Editing an antibody Fv against UPF0303 protein CO731_02042

A tryptophan on a helix was the landmark of this site on UPF0303 protein CO731_02042, and around it lay a mixture of charged, polar and nonpolar side chains. The binder was an antibody Fv. Every structure and binding effect we will look at was computed, and none was measured.

The target sequence was: MAAAEDLDKIAEQEDRLVFERFDEAVAFDIGAAIRARGLSENFPIIVYIRLWDRALFYCALPGSTVNNTEWARRKINVVRTFHRSSYRMVLQKSRTDRTFPVGDALPIDDYVLAGGGFPIRVKGVGVVGAIAVSGLPERQDHEVVVAALCAHLGIPGDELALPPVSSS

The starting Fv was: VH: QVQLVQSGAEVKKPGSSVKVSCKASGYTFTFFNMNWVRQAPGQGLEWMGEIDPESGSTYYNEKFKAKATITADKSTSTAYMELSSLRSEDTAVYYCARSDGEMRFVMAYWGQGTTVTVSS VL: DIQMTQSPSSLSASVGDRVTITCRASQDILMALNWYQQKPGKAPKLLIYYTNFLQSGVPSRFSGSGSGTDFTFTISSLQPEDIATYFCQQGYEKPWTFGGGTKVEIK

A model of the two together, with the target as the first chain:
């Protein structure tokens, strides 16, 4: 129910959150914005932005741990392999153990089914890297990234936000 | 599916010790902290401490620091808690509980509990 | 240590009733509050984490709200299988601490 609505919106997010270009300055601006929000709202997160061949931005906020850095790395590997946000993969695979099926032949130490990783897609090029947040509930990790991408690209955040979580 | 299977009930005399085991399966053992939680008869829940099974690093609730020793064996995916110098007030059910990977304060999955009874 | 005060300590309600349990923290814990259900003779079961997120497989009649020091757990329509003791737990600062519990019974 909620998963199906989230999957539909995530597909829209991934289709629309596309850059004309992506470089070190863009990564810094997005990363710095997430850091500023995290400090203001006391998010115990890390932010990790990279191209496939190198890291472009990393910051750790108070309350985060080495565990968050490892999970961010694994989320980025999911994005690299599937060219989909890691939360989309969580919802599609629907597994409680946070691992991919054995048939996918992915090294267990390098991958995790957890939301918060998102593809950096460049128009005319494809997926060139990933951004990840780790330290909040996975749906919120995902939404922190999406909100920052919306703000950077000038898309109203409410157009691409996931549907509100119903109390019923 | 995630499973935490604890060792069986123990009846112990005051002054002795007991080692409770918690065998994990259905997930990557080193991804998640293991917690120990106690519940005395008719009482609420008390967090005793945790272990990061990757590093062996522990953190104890100060109330239990002199009483409990928490360890893990990653080759068998098993966490342990040893209680020393048992007294009648140590009579309780002891649970292991696996944390969430990102939010280590969330105890997402629980073992069935191990009853430890301390009587003369 | 952060003290968690849970009320009421027990309640009775009819099937279909809306049930509300509150939990107050001795200091600001932001959103770091979880809710557990414990049936007699069973281990606790996580229902809600980080104030208002439902654990997988938990029925939508369970919900949570609040922030800071004051938190609320709600069962929108009490069912017979909801007879249990409910505990809140803060995750802001170690040691993690639990509320005293609320025993829910059917009239």
């Amino acid at each position: 129910m909620a998963a199906a609505e989230d999957l539909d919106k995530i597909a829209e997010q991934e289709d629309r959150l596309v850059f004309e270009r992506f470089d070190e300055a863009v990564a810094f601006d997005i990363g710095a914005a997430i850091r500023a929000r995290g400090l203001s709202e006391n998010f115990p997160i890390i932010v990790y932005i990279r191209l496939w061949d190198r890291a472009l931005f990393y910051c750790a906020l108070p309350g985060s741990t080495v565990n968050n850095t490892e999970w961010a790395r694994r989320k980025i590997n999911v994005v690299r392999t599937f060219h989909r946000s890691s939360y989309r993969m969580v919802l599609q695979k629907s597994r409680t153990d946070r691992t991919f099926p054995v048939g996918d032949a992915l090294p267990i130490d390098d991958y995790v089914l957890a939301g918060g990783g998102f593809p950096i897609r460049v128009k005319g090029v494809g997926v060139v890297g990933a951004i990840a947040v780790s330290g909040l509930p996975e749906r919120q990790d995902h939404e922190v990234v999406v909100a920052a991408l919306c703000a950077h690209l000038g898309i109203p955040g409410d157009e691409l936000a996931l549907p509100p979580v119903s109390s019923s | 599916q995630v499973q935490l299977v604890q060792s069986g009930a123990e009846v112990k005399k005051p002054g002795s010790s007991v080692k409770v085991s918690c065998k994990a399966s259905g997930y990557t053992f080193t991804f998640f902290n293991m917690n120990w939680v106690r519940q005395a008869p008719g009482q609420g829940l008390e967090w005793m401490g945790e272990i990061d099974p990757e590093s062996g690093s522990t953190y104890y609730n100060e109330k239990f620091k002199a009483k409990a020793t928490i360890t893990a064996d990653k080759s068998t995916s098993t966490a342990y808690m040893e209680l020393s110098s048992l007294r009648s007030e140590d009579t309780a059910v002891y649970y292991c509980a696996r944390s969430d990977g990102e939010m280590r304060f969330v105890m997402a999955y629980w073992g069935q509990g191990t009853t430890v009874t301390v009587s003369s | 240590d952060i003290q968690m005060t849970q009320s009421p300590s027990s309640l009775s309600a009819s099937v279909g009733d809306r049930v509300t349990i509150t939990c107050r923290a001795s200091q600001d814990i932001l959103m770091a509050l979880n809710w557990y259900q414990q049936k007699p003779g069973k281990a606790p079961k996580l229902l809600i984490y980080y104030t208002n997120f439902l654990q997988s497989g938990v029925p939508s009649r369970f919900s949570g709200s609040g922030s800071g020091t004051d938190f609320t757990f709600t069962i929108s329509s009490l069912q017979p299988e909801d007879i249990a003791t409910y505990f809140c737990q803060q995750g802001y600062e170690k040691p993690w601490t639990f509320g005293g519990g609320t025993k829910v019974e059917i009239k």

Numbering runs sequentially along each chain, without an antibody numbering scheme. Binder residues carry VH or VL, and all others belong to the target.

In the starting model, VH Phe31 and VH Phe32 rested against that tryptophan, Trp71. CDR-H3 reached Asn67, Lys75 and the stretch from Ser134 to Pro137, while VL touched Asn42, Pro137 and Gln140. Each round was built on the current lead and compared with it.

Round 1. Here VH Thr28 to Ile and VL Leu30 to Ile raised predicted binding. In CDR-H1, the threonine had touched Ile108, and the isoleucine kept that contact while also reaching Thr99. VL position 30, in CDR-L1, lay against Asn42 before and after. A larger, nonpolar side chain at VH 28 plausibly covered its patch better, though the two edits were not tested apart. Both were carried forward.

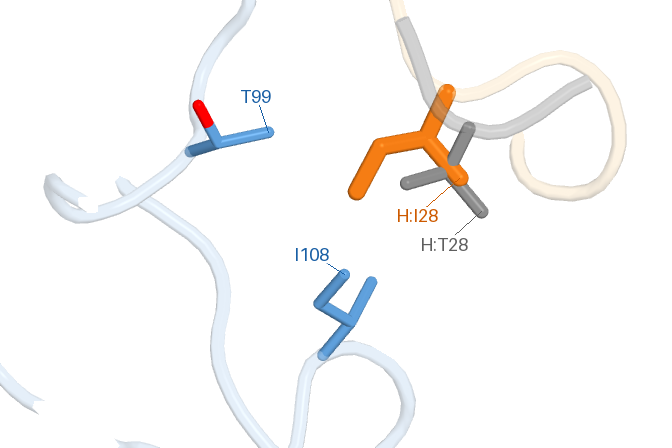
VH Thr28 to Ile beside Thr99 and Ile108, with the old side chain in gray, the new one in orange and target residues in blue. The close-ups each come from a single predicted structure, whose polar contacts are dashed; the text follows the consensus of the predictions, so the two can differ.

Round 2. Owing to VH Gly101 to Phe and VL Phe53 to Tyr, the modelled complex weakened sharply. The glycine, in CDR-H3, had hydrogen-bonded to Asn67 through its backbone, and VL Phe53 had leaned on Pro137 and Gln140. The variant could not be placed reliably, so there were no new contacts to read. Glycine allows close approaches and unusual backbone angles, which made its loss the likelier cause. The lead stood.

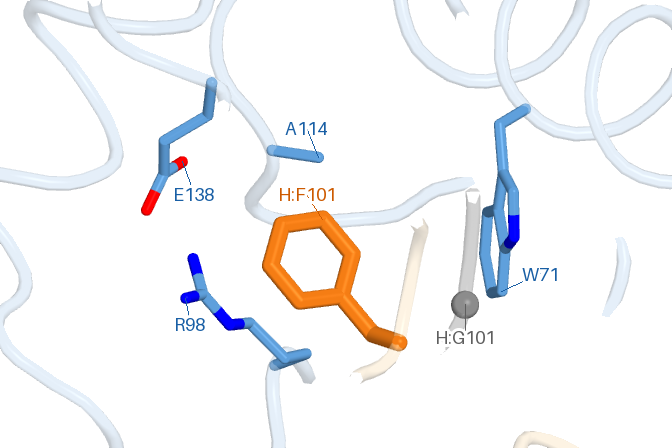
VH Gly101 to Phe, shown with Trp71, Arg98, Ala114 and Glu138.

Round 3. VH Gly101 to Phe, paired with VH Arg104 to Trp, appeared in the prediction to impair binding severely. The arginine had lain against Asn67, the glycine's partner, and again no dependable arrangement emerged. Phenylalanine at VH 101 was common to both setbacks, suggesting little room for a ring there, although the tryptophan may have added its own cost. Neither edit was kept.

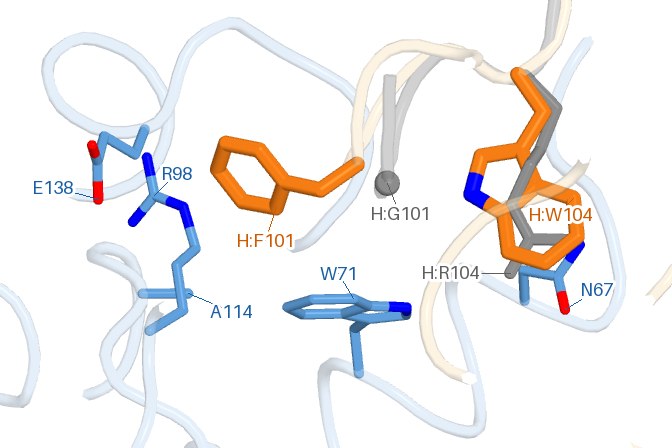
VH Gly101 to Phe and VH Arg104 to Trp, with Asn67, Trp71 and Arg98 among the target residues.

Round 4. VL Tyr49 to Phe and VL Phe53 to Tyr made predicted binding stronger. Framework position VL 49 shed a hydroxyl and stayed against Pro137. VL 53, in CDR-L2, gained one, holding its contacts with Pro137 and Gln140 and adding a hydrogen bond to Gln140. The pair seemed to match a plain ring to the proline and a polar tip to the glutamine. Both joined the lead, and the result pointed further toward VH Phe101 as the trouble in round 2.

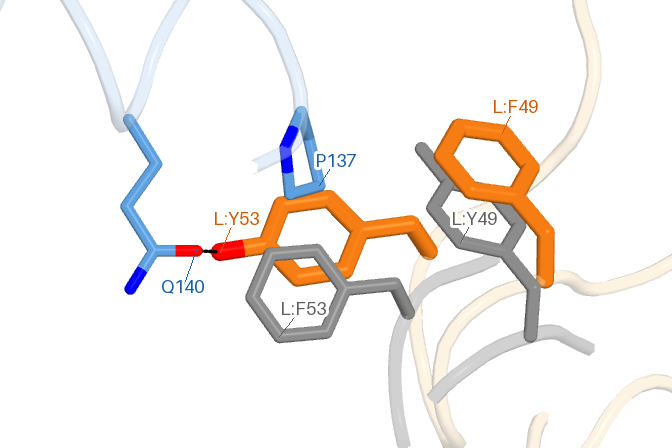
VL Phe53 to Tyr and VL Tyr49 to Phe beside Pro137 and Gln140.

Round 5. Versus the current lead, the design with VH Phe32 to Leu and VH Arg104 to Asn was predicted to bind worse. The leucine still met Trp71, but neighboring VH Phe31 lost touch with it. The asparagine traded packing on Asn67 for a hydrogen bond to Thr65, and VL Tyr92 picked up Asn42. Those polar gains apparently did not repay the thinner cover on the tryptophan and Asn67, and the pair was dropped.

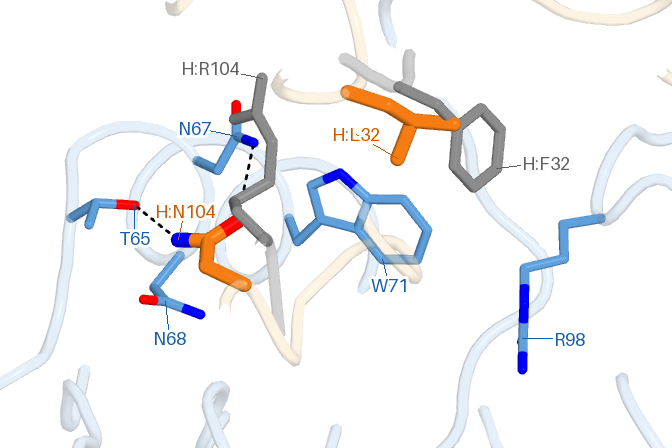
VH Arg104 to Asn and VH Phe32 to Leu, shown with Thr65, Asn67 and Trp71.

Round 6. What VH Met103 to Ala and VH Arg104 to His did to computed binding was strengthen it. Alanine reached Leu136 and Pro137 just as methionine had, so a long side chain seemed unnecessary. Histidine, a compact ring with polar nitrogens, kept the packing on Asn67 and hydrogen-bonded to Thr65 and Asn68.

The surroundings shifted too. The VH Phe31 backbone bonded to Asn67, VH Phe105 met Pro137 and VL Tyr50 met Gln140, while VH Glu102 lost a bond to the Gly135 backbone and VL Tyr53 left Pro137. The loop may have settled more snugly, and both edits were adopted.

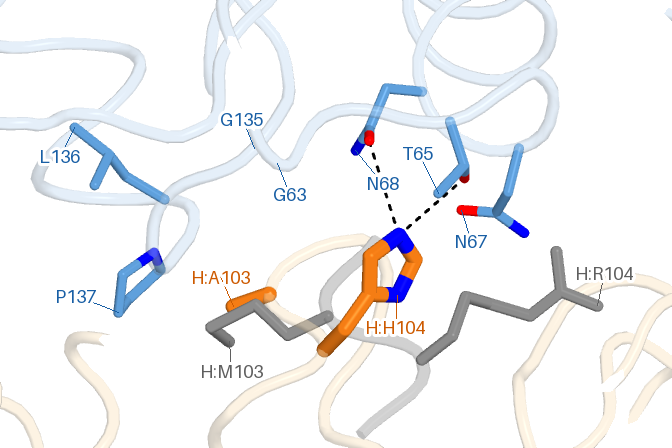
VH Arg104 to His and VH Met103 to Ala, with Thr65, Asn67, Asn68, Leu136 and Pro137.

Round 7. Here VH Phe32 to Gln and VH Glu102 to Tyr lowered predicted binding steeply. The phenylalanine had packed against Trp71 and Arg98. The glutamate had formed a salt bridge with Lys75 and a hydrogen bond with Ser134, while its backbone bonded to Asn68. The variant had no trustworthy position on the target. Losing either the ring or the charge could have been responsible, and the lead kept both.

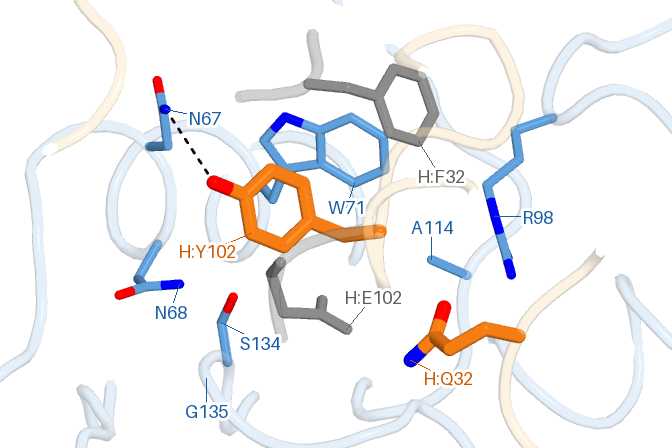
VH Glu102 to Tyr and VH Phe32 to Gln, shown with Asn68, Trp71, Arg98 and Ser134.

Round 8. With VH Glu102 to Asp and VH Phe105 to Trp, the modelled complex weakened. The shorter acid preserved the links to Lys75, Ser134 and Asn68, though it no longer packed against Gly135. The tryptophan stayed on Pro137 and added a hydrogen bond to the Gly135 backbone. These contacts did not explain the decline well. The lead was unchanged.

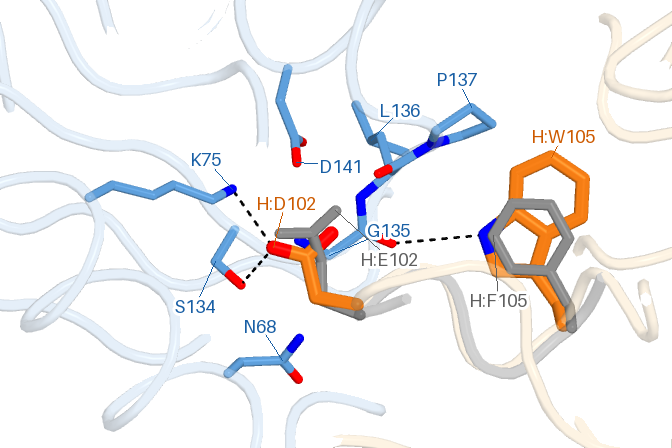
VH Glu102 to Asp and VH Phe105 to Trp, with Lys75, Ser134, Gly135 and Pro137.

Round 9. VH Glu102 to Asp, this time with VL Ala32 to His, appeared to improve binding in the model. The aspartate held Lys75 and Ser134 and now also hydrogen-bonded to the Gly135 backbone, though like the glutamate it sat near the similarly charged Asp141. In CDR-L1, the alanine had made no lasting contact, whereas histidine was long enough to bond to the Glu41 backbone.

Meanwhile VH His104 exchanged its bonds to Thr65 and Asn68 for one to Asn67 and packed against Thr65, and VH Phe105 reached Pro44. Both edits went forward. Aspartate was evidently acceptable, which cast suspicion on the tryptophan of round 8.

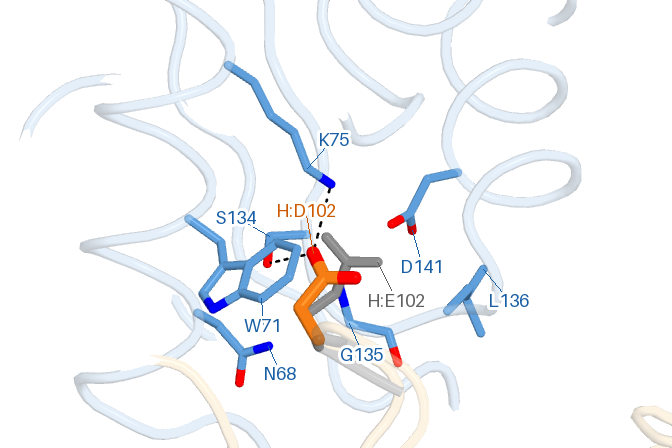
VH Glu102 to Asp among Asn68, Trp71, Lys75, Ser134, Gly135 and Asp141.

Round 10. VH Phe32 to Asn and VH His104 to Asn made predicted binding weaker. The first asparagine only grazed Trp71, where the ring had covered both Trp71 and Arg98. The second bonded to Thr65 but gave up the histidine's packing and its bond to Asn67, and the VH Phe31 backbone also let go of Asn67. Small amides probably offered too little surface, and both were set aside.

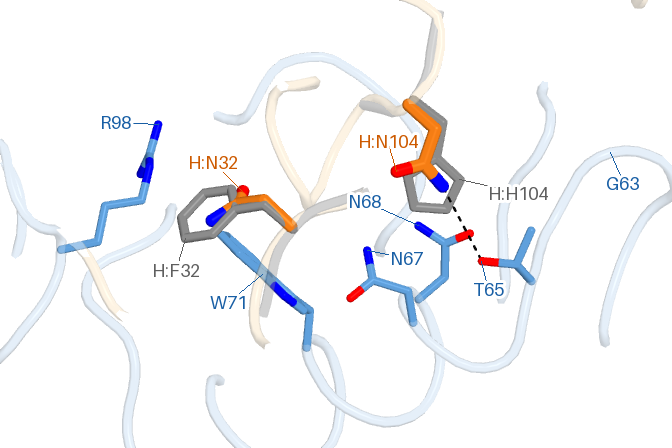
VH His104 to Asn and VH Phe32 to Asn, with Thr65, Asn67, Trp71 and Arg98.

Round 11. Against the current lead, the variant with VH Asp100 to Ser and VL Tyr50 to Asp was expected to bind far worse. The aspartate in CDR-H3 had formed a salt bridge with Arg98, and the tyrosine in CDR-L2 had rested on Gln140. The model gave no reliable placement afterward. Serine could not supply the charge, nor aspartate the aromatic face, so either loss may have mattered. We stayed with the lead.

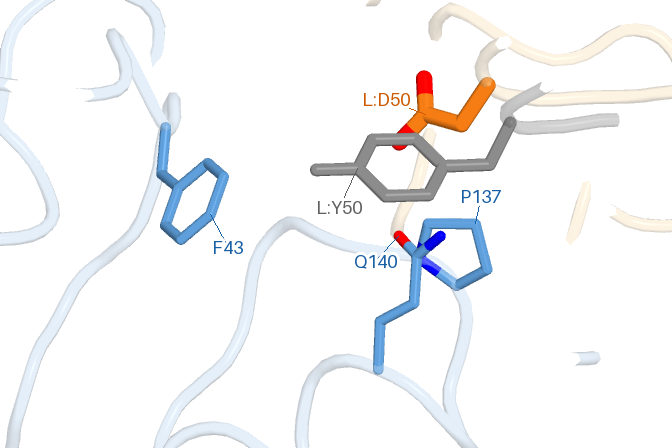
VL Tyr50 to Asp, shown with Phe43, Pro137 and Gln140.

Round 12. What VH Asp102 to Phe and VL Tyr50 to Met did to predicted binding was weaken it greatly. Phenylalanine had no way to reproduce the acid's bonds to Lys75, Ser134 and Gly135, and methionine removed the ring beside Gln140. How this variant would sit remained uncertain. As in round 7, an aromatic at VH 102 accompanied a large drop, and the pair was discarded.

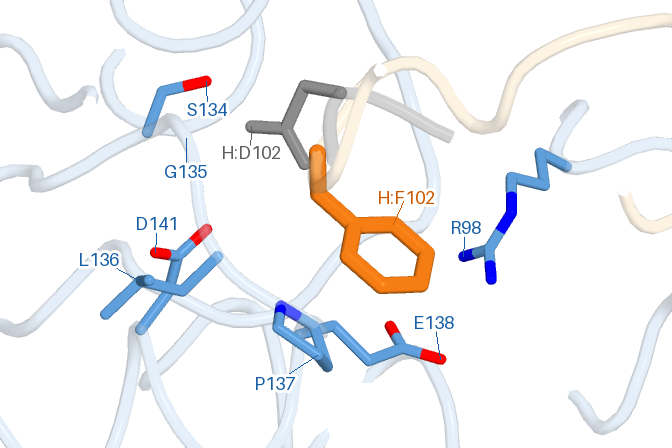
VH Asp102 to Phe, with Ser134, Gly135, Pro137 and Asp141 among the residues drawn.

Round 13. Here VH Ile28 to Val and VH Phe31 to Ile lowered computed binding substantially. Valine kept Ile108 but fell short of Thr99. Isoleucine retained the backbone bonds to Asn67 and Trp71 and the packing on Trp71 and Arg74, yet lost Asp109 and Val112. In CDR-H3, VH His104 and VH Phe105 also shed contacts, while VL Tyr92 gained a bond to Asn42. CDR-H1 seemed to need its reach, and neither edit survived.

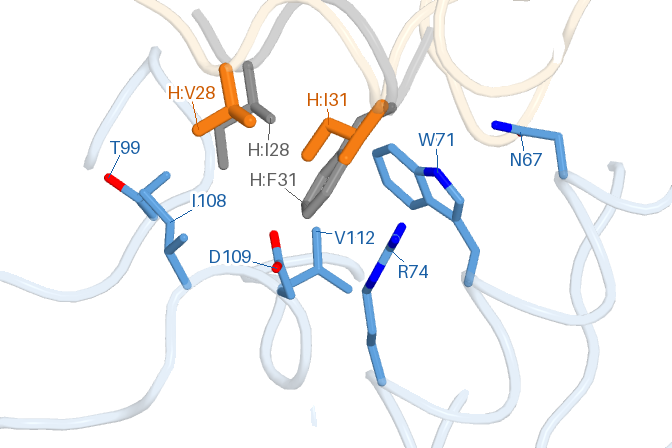
VH Phe31 to Ile and VH Ile28 to Val, with Trp71, Arg74, Thr99, Ile108, Asp109 and Val112.

Round 14. Owing to VH Phe105 to Trp and VL Tyr92 to Phe, the predicted complex weakened markedly. The phenylalanine at VH 105 had spanned Pro44, Leu136 and Pro137, but tryptophan touched only Pro137. VL 92, in CDR-L3, still lay against Asn42 but lost its backbone hydrogen bond there, and VH His104 loosened from Thr65 and Asn67. Together with round 8, this suggested that the bigger ring fitted poorly. The lead held.

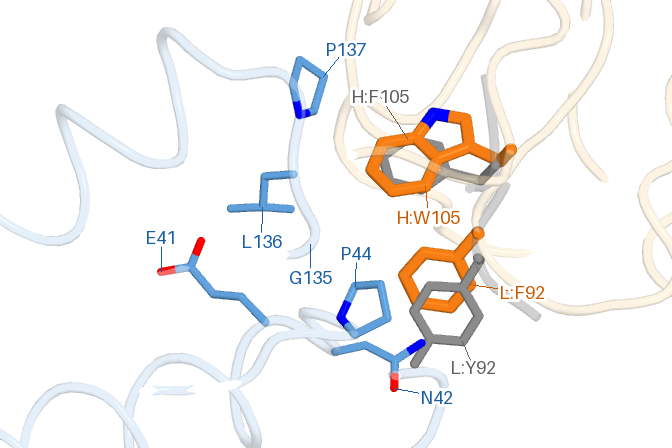
VH Phe105 to Trp and VL Tyr92 to Phe, shown with Asn42, Pro44, Leu136 and Pro137.

Round 15. VH Asp102 to Glu and VH Ala103 to Met, a return to the starting residues, appeared to impair modelled binding. Glutamate kept its bonds to Lys75 and Ser134 but lost the one to Gly135, and methionine reached nothing that alanine had not. VL gained contacts with Asn42 and Pro137, but VH Phe31 and VH His104 lost their bonds to Asn67, and VH Phe32 left Arg98. The shorter pair probably let the loop sit closer, and it was retained.

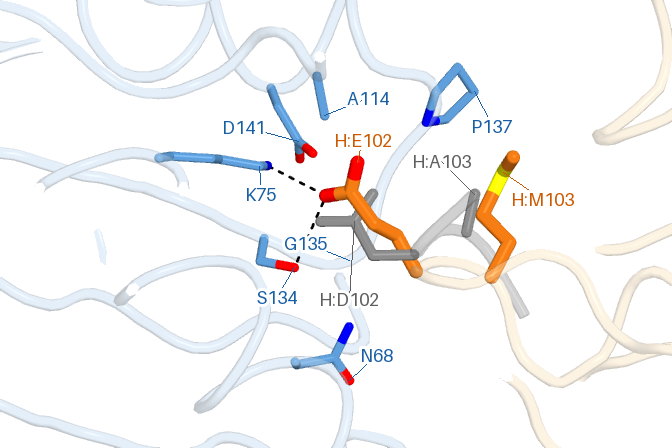
VH Asp102 to Glu and VH Ala103 to Met, with Lys75, Ser134, Gly135 and Pro137.

Round 16. VH Phe31 to Asp and VL Tyr92 to Ala made predicted binding much weaker. The aspartate formed a salt bridge with Arg74 and stayed on Trp71, but abandoned Asp109 and Val112. The alanine scarcely reached Asn42, and VH His104 moved its hydrogen bonding from Asn67 back to Thr65 and Asn68. A new charge pair apparently could not make up for the missing rings, so both edits were rejected.

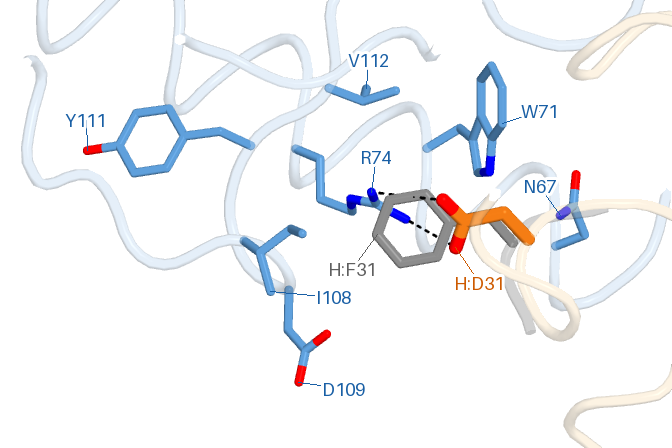
VH Phe31 to Asp beside Trp71, Arg74, Asp109 and Val112.

Round 17. Compared with the current lead, the design with VH Asp102 to Phe and VL Asn52 to His was predicted to bind far worse, and no credible complex emerged. The asparagine, in CDR-L2, had only brushed Ser166, whereas the aspartate had tied together Lys75, Ser134 and Gly135. Given rounds 7 and 12, replacing the acid with a ring was the likelier cause. Neither edit was taken up.

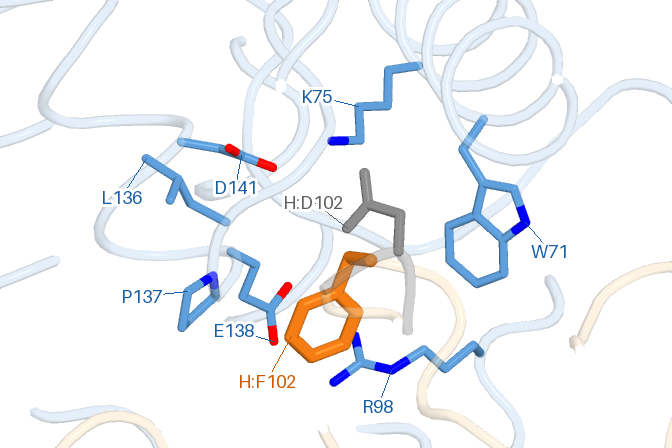
VH Asp102 to Phe, shown with Trp71, Lys75, Pro137 and Asp141.

The best design overall was therefore the lead from round 9, which carried the edits of rounds 1, 4, 6 and 9. It was predicted to bind far better than the start, with a confidently modelled interface.

Its sequence was: VH: QVQLVQSGAEVKKPGSSVKVSCKASGYIFTFFNMNWVRQAPGQGLEWMGEIDPESGSTYYNEKFKAKATITADKSTSTAYMELSSLRSEDTAVYYCARSDGDAHFVMAYWGQGTTVTVSS VL: DIQMTQSPSSLSASVGDRVTITCRASQDIIMHLNWYQQKPGKAPKLLIFYTNYLQSGVPSRFSGSGSGTDFTFTISSLQPEDIATYFCQQGYEKPWTFGGGTKVEIK

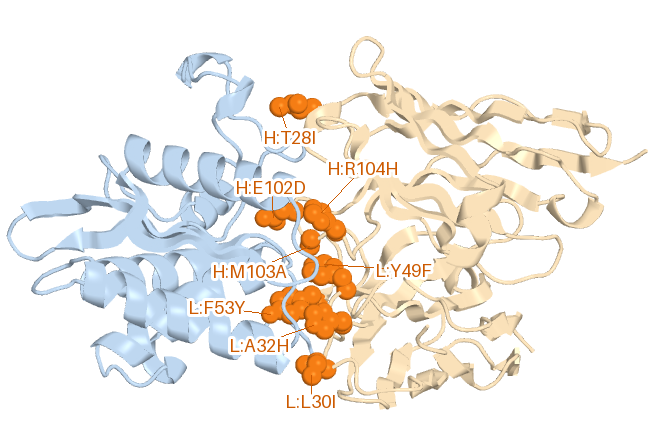
The whole final complex, with the target in pale blue, the binder in pale orange and the side chains that differ from the start as orange spheres.

So what did this target want? Edits always came in pairs, so preferences at single positions remained inferences. At the center, the predictions favored an acid at VH 102 facing Lys75 and Ser134, with aspartate also reaching Gly135. They favored glycine and alanine on either side at VH 101 and VH 103, histidine at VH 104 beside Thr65 and Asn67, and phenylalanine at VH 105 over Pro44, Leu136 and Pro137. Phenylalanines at VH 31 and VH 32 covered Trp71, isoleucine at VH 28 spanned Thr99 and Ile108, and VH Asp100 paired with Arg98.

On VL, the predictions favored phenylalanine at 49 against Pro137, tyrosines at 50 and 53 around Gln140, histidine at 32 for the Glu41 backbone, and tyrosine at 92 beside Asn42. They argued against aromatic rings at VH 101 or VH 102, tryptophan at VH 105, asparagine at VH 104, and smaller or polar replacements for the rings on Trp71. A new hydrogen bond or salt bridge tended not to pay when existing packing was lost along with it.